# An antibody interface with the HolC chi subunit

This site on HolC, a putative DNA polymerase III chi subunit from Betaproteobacteria, sets aromatic side chains beside a loop of mixed charge. A binder must cover the hydrophobic surface while replacing the water around any polar groups it buries. All structures and outcomes here are computed, and real binding may differ.

Target: MSEVVFHTGIAEPLGFACRMLRKAYRQGARVVVTAPASTLVALDRALWTFDERDFVPHLRVSAANAGTAQAARTPIWLVDGEPPADAPDILLNLGGEVPASAARFSRVIEIVGDTPDEAGAARERWRTWKAHGMVPTHHSAAKN

Starting antibody Fv: VH: QVQLLESGAELARPGASVKLSCKASGYTFAFTLNQWVRQRPGQGLEWIGAIAAHSDKTRYSQKFKGKATLTADTSSSTASMQLSSLASEDSAVYYCARSHREEKYWGQGTSVTVSS VL: DIQMTQSPSSLSASLGGKVTITCKANQDIDDYLAWYQHKPGKGPRLLIYYADNKDSGISSRFSGSGSGRDYSFSISNLEPEDAATYYCLQSHSGPSTFGGGTKLEIK

The predicted pose of the binder on its target:
Amino acid sequence: MSEVVFHTGIAEPLGFACRMLRKAYRQGARVVVTAPASTLVALDRALWTFDERDFVPHLRVSAANAGTAQAARTPIWLVDGEPPADAPDILLNLGGEVPASAARFSRVIEIVGDTPDEAGAARERWRTWKAHGMVPTHHSAAKN
Amino acid sequence: QVQLLESGAELARPGASVKLSCKASGYTFAFTLNQWVRQRPGQGLEWIGAIAAHSDKTRYSQKFKGKATLTADTSSSTASMQLSSLASEDSAVYYCARSHREEKYWGQGTSVTVSS
Amino acid sequence: DIQMTQSPSSLSASLGGKVTITCKANQDIDDYLAWYQHKPGKGPRLLIYYADNKDSGISSRFSGSGSGRDYSFSISNLEPEDAATYYCLQSHSGPSTFGGGTKLEIK
Repeated sequence: MSEVVFHTGIAEPLGFACRMLRKAYRQGARVVVTAPASTLVALDRALWTFDERDFVPHLRVSAANAGTAQAARTPIWLVDGEPPADAPDILLNLGGEVPASAARFSRVIEIVGDTPDEAGAARERWRTWKAHGMVPTHHSAAKN
Repeated sequence: QVQLLESGAELARPGASVKLSCKASGYTFAFTLNQWVRQRPGQGLEWIGAIAAHSDKTRYSQKFKGKATLTADTSSSTASMQLSSLASEDSAVYYCARSHREEKYWGQGTSVTVSS
Repeated sequence: DIQMTQSPSSLSASLGGKVTITCKANQDIDDYLAWYQHKPGKGPRLLIYYADNKDSGISSRFSGSGSGRDYSFSISNLEPEDAATYYCLQSHSGPSTFGGGTKLEIK
């Protein structure tokens, strides 16, 4: 019963991701974020201060720190590449590749920007999620 | 209710170190962002650095790298800043701030005076 | 560190008037900009965050605008309590940076 929700045509993907992660954190959820390395650097910066009054607890996690107490207590993980085995089971993908462990996630959120290249790459990921037995659905930012 | 209590005024000699603290009473500290700002006499506000309590990750203004060291102690709900190798230009009022659930709290300011 | 150029450095204005203060960043900061009020003997007070959102309890007389590198802050219908120094603060990348400040006097 695992679903993948694609949010497409997003004009400001980093801002959109920050707001979704804040909501998830406020609801007590734990989330792993996958993205290209440069996007993770930008997201890490944005999560510190995207709202002057708030802070979304997050940690860049790799094999080197995955088993630590800091990682275990941190609700939002930022991962370059394959999520560790102890990563949260909710995935937010911000333009990264579909993980090899795709089927283990109980919920997947795909954030897709508003360029043709991003849309094309997202259609390829859609097929890959389906191939793993997930159920992709679509939410469009109709007017941007 | 979150209350930020900054440590008291400091008088120090050049070359010494001081440690300023910013303590919250009665509330969860682990998921806060703790920031430090100063104002020298007759000058504007300067951003020094920040520490995320859950991870001990820090960010520093380039000017304050090597000058300021930020720490966070979740068991006592205390954020601390150590200022090292003090000089007269470090005489200032130092403010702490803490961000928590759409609220940002500021301390009252701690005066540091460096004199021979 | 991102540089913020704030103008003017001081202002004098009449009660009931309007003032506008500007900040320019040396790179795009994507609306990650706040405006602070600071009075002697008190901690800074957040007025505006994310370029144009007022903090809780802040009067509608305060407003922010701008995008990219160029941001503005305005106070309308000036009151005596508005006499203070105002600062922009960017929090886009790396360490945050204050503008140089604007001292507002009410005559």

H: and L: mark the binder's heavy and light chains, numbered sequentially, and unprefixed residues belong to the target. The starting design is the first running best.

## The aromatic surface and the charged loop

Trial 1 makes H:F31I + H:S99D + L:S56G. H:F31 rests on P57, H:S99 hydrogen-bonds to the E52 backbone and touches D54, and L:S56 grazes R53. Set against the running best, the variant has inferior predicted binding. The isoleucine reaches Y25 and P57, but the aspartate touches only R53, and H:E102 and H:E103 lose their backbone bonds to R53. A carboxylate beside an acidic stretch may unsettle CDR-H3.

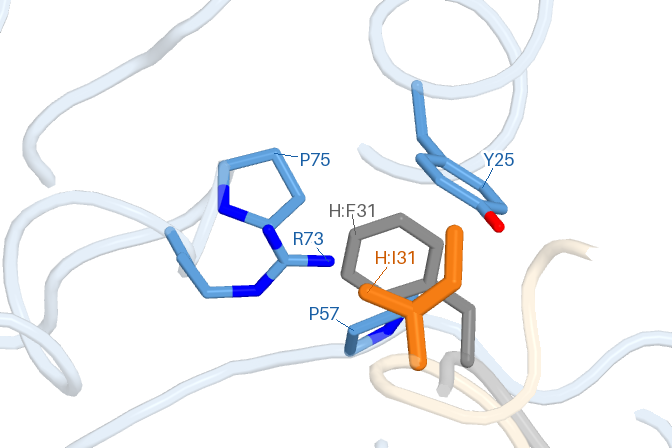
H:F31I near Y25, P57, R73 and P75, with the old side chain gray, the new one orange and target residues blue. In every panel, a dashed line is a polar contact in that particular model; some don't hold up in repeat predictions, and the text doesn't count them.

Trial 2 makes H:F31W + H:A52S, changing the residue on P57 and an alanine against W48 and F55. The pair pushes predicted binding downward. Tryptophan adds contact with P75, and serine keeps the alanine's neighbours. Burying a hydroxyl against aromatic rings may be costly, although either mutation could be responsible.

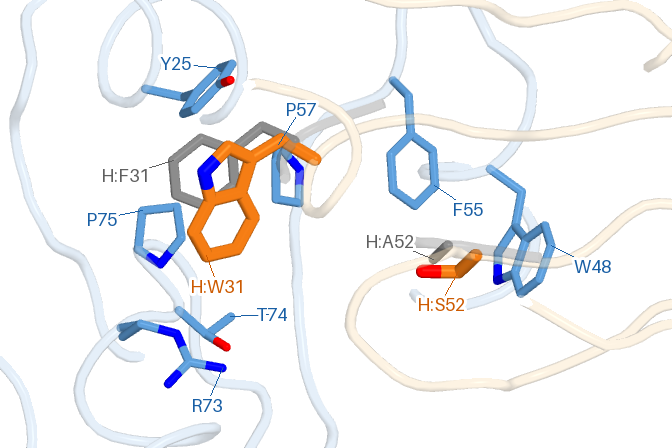
H:F31W + H:A52S near W48, F55, P57 and P75.

Trial 3 makes H:H100G + L:Y49R + L:S93R. Framework residue L:Y49 lies against D51 and R53 and hydrogen-bonds to the latter, while H:H100 and L:S93 brush R53 and R45, respectively. In this binder, the mutations sharply reduce predicted binding. No reliable pose emerges, so the new contacts are unknown. Both arginines would plausibly face target arginines, and glycine may loosen CDR-H3.

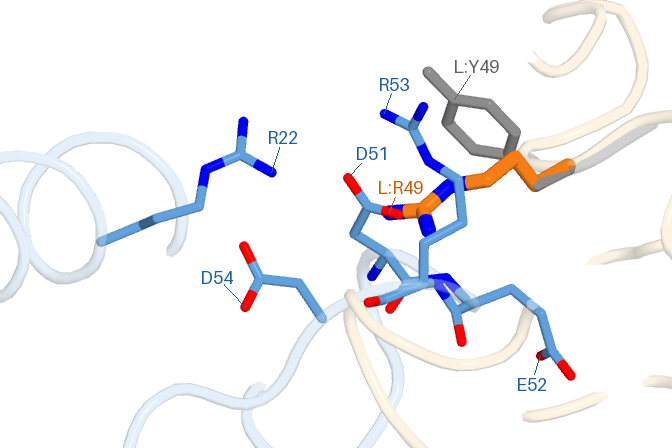
L:Y49R near D51, E52 and R53, with the variant laid onto the earlier design's pose.

## CDR-H2 and its neighbours

Trial 4 makes H:A52P + H:T58I. The alanine contacts W48 and F55, and the threonine only skims W48. Compared with the running best, predicted binding is far inferior. The complex cannot be modelled with confidence. Proline removes a backbone NH and restricts the chain, so it might distort CDR-H2.

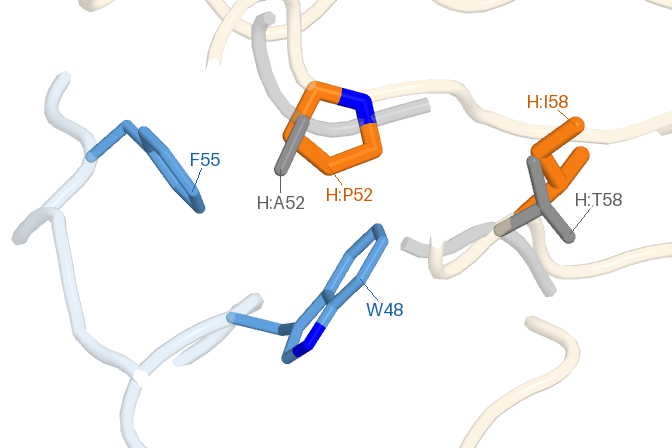
H:A52P + H:T58I near W48 and F55.

Trial 5 makes H:S55Q + H:R59Y. The H:S55 backbone bonds to Q70, while H:R59 lies against W48 and forms a salt bridge with D44. These changes move predicted binding downward. Tyrosine meets R45 and W48, and H:K57 takes over the bridge to D44. Glutamine bonds to the H58 backbone, while H:H54 loses that bond and its T74 contact, suggesting that the glutamine displaces a useful neighbour.

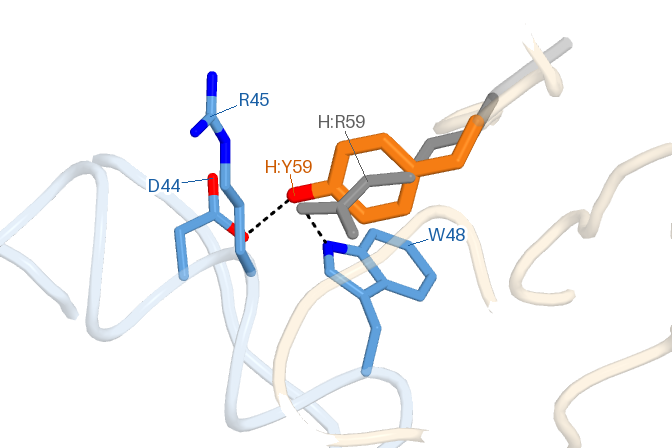
H:R59Y near D44, R45 and W48.

Trial 6 makes H:A50R + H:H54T. H:A50 sits at the edge of W48. H:H54 touches F55, P57 and T74, bonds to the H58 backbone, and uses its own backbone to bond to R73. The pair greatly reduces predicted binding and leaves no trustworthy pose. Arginine may crowd W48, or threonine may be too short to reach H58.

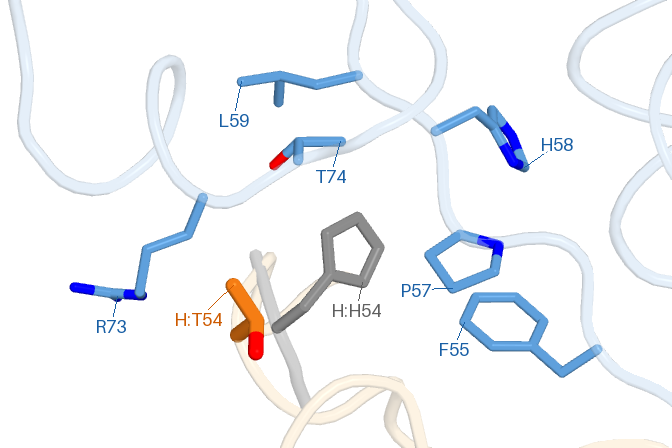
H:H54T near F55, P57, H58, R73 and T74.

Trial 7 makes H:H54N + H:E102D. The histidine has the contacts just described. H:E102 forms a salt bridge with R26 and a backbone bond with R53, close to the acidic D51 and D54. The variant's predicted binding is superior, and it becomes the running best. Asparagine gives up F55 but keeps P57 and the bonds to H58 and R73, adding a hydrogen bond to T74. The shorter aspartate bridges to both R26 and R53. Each appears to place its polar group more effectively, though their contributions cannot be separated.

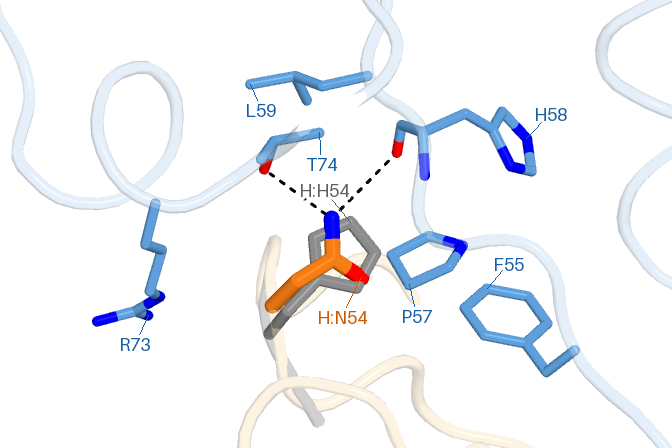
H:H54N near P57, H58, R73 and T74.

## The CDR3 loops and the hydrophobic patch

Trial 8 makes H:K57E + L:S91Y. The lysine lies against W48, and the serine touches T49 and bonds to it through its backbone. Together they push predicted binding upward, and both are carried forward. Tyrosine covers T49 and E52, H:F31 reaches P75, and H:H100 gains a backbone bond with R53. The glutamate sits near the like charge of D44, so the gain may owe more to the tyrosine filling space.

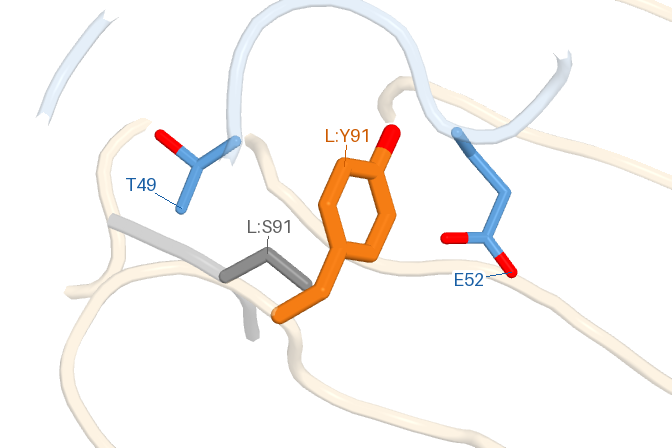
L:S91Y near T49 and E52.

Trial 9 makes H:F31M + H:A52V + H:H100W. H:F31 now spans Y25, P57 and P75, H:A52 meets W48 and F55, and H:H100 has its backbone bond with R53. In this binder, the combination strongly reduces predicted binding. Methionine misses Y25, tryptophan makes only glancing contacts, and H:N54 loses its hold on P57, H58 and R73. Valine keeps the alanine's partners, but its bulk may lever CDR-H2 away. That would fit the poorer results of the serine and proline variants, which also enlarge this residue.

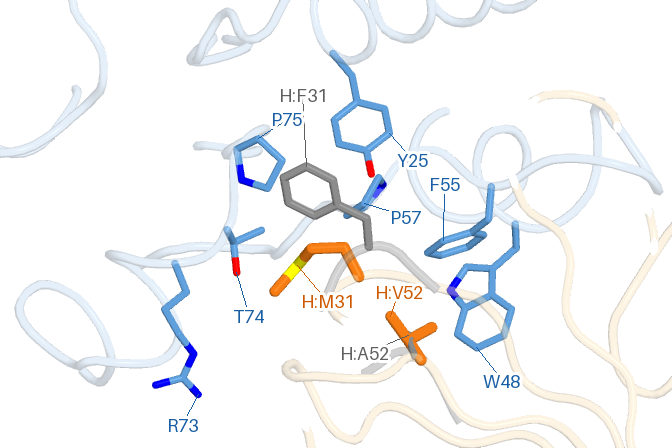
H:F31M + H:A52V near Y25, W48, F55, P57 and P75.

Trial 10 makes H:F31L + H:R101I + L:S56Q. Besides the phenylalanine and the peripheral serine near R53, this replaces H:R101, which lies along R26, bonds to its backbone, and bonds to D54 through its own backbone. Against the running best, predicted binding is far inferior. Leucine retains only P57, and glutamine finds no lasting partner. Isoleucine touches Y25 and R26 without the arginine's bonds, and H:S99 and H:H100 lose theirs too. CDR-H3 probably sits less securely.

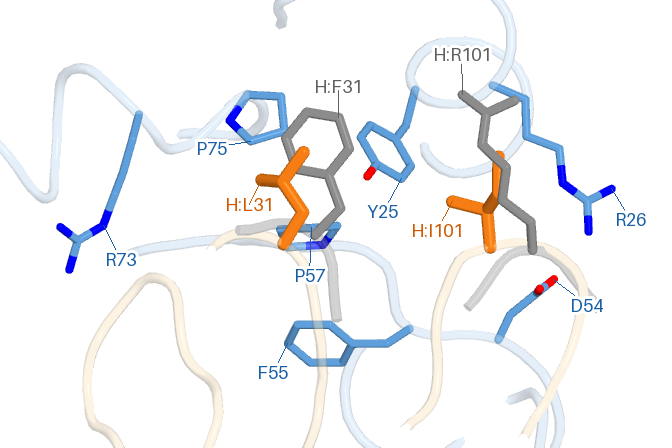
H:F31L + H:R101I near Y25, R26, D54 and P57.

Trial 11 makes H:L33S + L:S93H. The leucine contacts W48 and F55, while the serine lightly touches R45 and T49. The pair drives predicted binding far downward. H:S33 reaches only F55, and the histidine merely grazes R45. H:F31 also loses P75, and H:D56 its bond to Q70. Shrinking the leucine probably leaves a gap against W48.

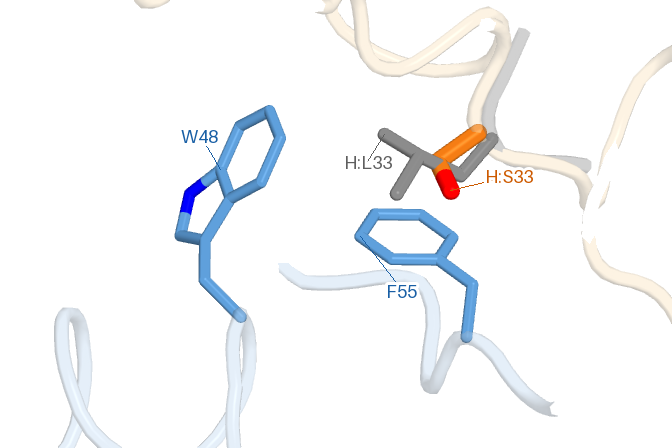
H:L33S near W48 and F55.

Trial 12 makes H:H100Q + L:Y32H + L:G94L. H:H100 bonds to R53 backbone to backbone, L:Y32 rests on T49 and F50, and L:G94 has no persistent contact. These mutations boost predicted binding, giving a new running best. Glutamine and histidine touch the target only lightly, and L:Y91 leaves T49, but leucine now covers W48 and T49. H:D102 also gains a backbone bond to R53. The added hydrophobic cover is a plausible source of the gain.

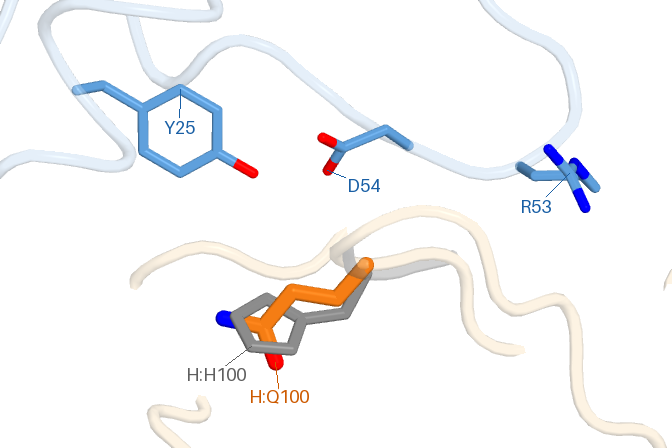
H:H100Q near Y25, R53 and D54.

## The Y25 edge and the contacts around W48 and E52

Trial 13 makes H:F31S + H:A50I + L:L89I. H:F31 covers Y25, P57 and P75, while H:A50 and L:L89 just reach W48 and E52, respectively. Predicted binding is inferior to that of the running best. Serine hydrogen-bonds to Y25 but abandons both prolines. H:I50 settles against W48, and L:I89 loses touch with the target. The new contacts seem not to repay the loss of the ring.

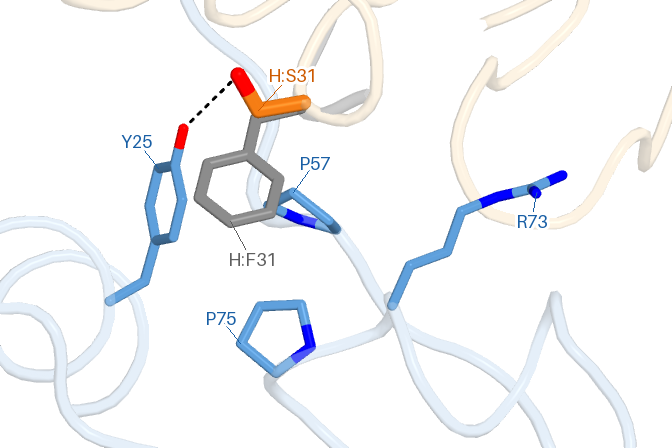
H:F31S near Y25, P57 and P75.

Trial 14 makes H:R101L + L:L89F, replacing the arginine bonded to R26 and D54 and the leucine bordering E52. The pair pushes predicted binding downward. Phenylalanine presses against E52, and H:L101 touches Y25 and R26 while keeping the backbone bond to D54. However, the bonds from H:R101 to the R26 backbone and from H:S99 to the E52 backbone disappear. As in trial 10, hydrophobic contact seems a poor substitute for them.

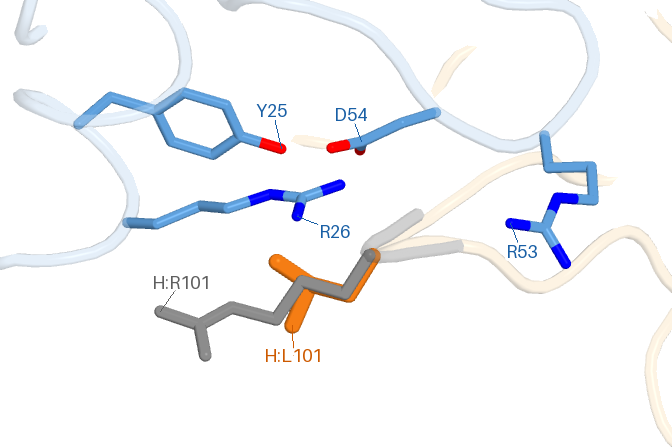
H:R101L near Y25, R26 and D54.

Trial 15 makes H:F31S + H:R59D + L:S56V. The phenylalanine spans Y25 and the prolines, H:R59 lies against W48, and L:S56 skims R53. In this binder, the set reduces predicted binding. Serine again holds only Y25, aspartate makes no stable contact, and valine stays peripheral. H:R101 also loses its bond to the R26 backbone. Uncovering the prolines and part of W48 likely contributes.

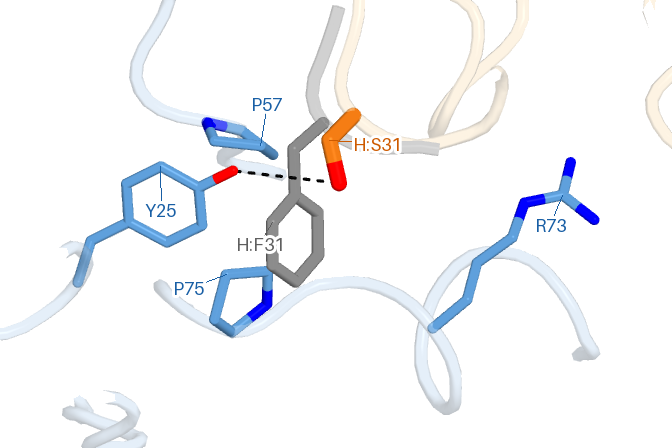
H:F31S beside Y25, P57, R73 and P75.

## What the site asks of a binder

The best design comes from trial 12 and carries H:H54N + H:K57E + H:H100Q + H:E102D + L:Y32H + L:S91Y + L:G94L. Its predicted binding is far better than the starting design's, and its interface is modelled with confidence.

Final design: VH: QVQLLESGAELARPGASVKLSCKASGYTFAFTLNQWVRQRPGQGLEWIGAIAANSDETRYSQKFKGKATLTADTSSSTASMQLSSLASEDSAVYYCARSQRDEKYWGQGTSVTVSS VL: DIQMTQSPSSLSASLGGKVTITCKANQDIDDHLAWYQHKPGKGPRLLIYYADNKDSGISSRFSGSGSGRDYSFSISNLEPEDAATYYCLQYHSLPSTFGGGTKLEIK

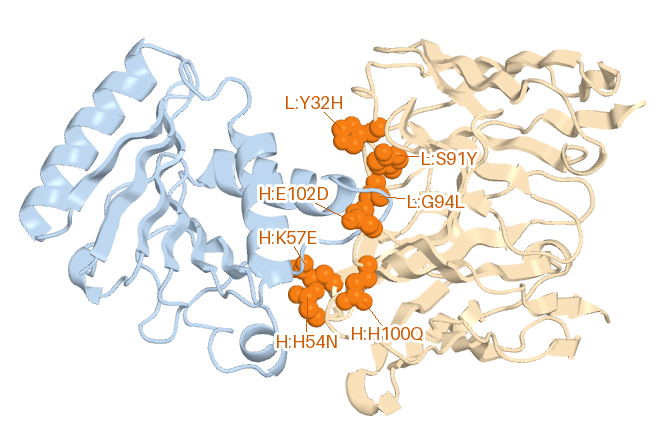
The whole final complex, with the target pale blue, the binder pale orange and side chains that differ from the start as orange spheres.

Because every trial combines mutations, preferences at single positions remain inferences. The predictions favor hydrophobic cover of the right size: H:L33 and a small H:A52 against W48 and F55, L:L94 over W48 and T49, and the H:F31 ring across Y25, P57 and P75. The long H:R59 side chain also covers W48, and the compact amide of H:N54 suits the polar groups of H58 and T74.

At the charged loop, they favor surrounding R53 with H:D102, L:D55, L:Y49 and the CDR-H3 backbone. E52 is served by H:K104, L:Y36, L:Y91 and H:S99, while H:R101 and H:D102 hold R26.

The predictions argue against enlarging H:A50 or H:A52, shrinking H:L33, replacing H:F31, putting an acid at H:S99 or introducing positive charge beside R53. They also disfavor extra hydrophobic contact that comes at the cost of hydrogen bonds to the target's backbone.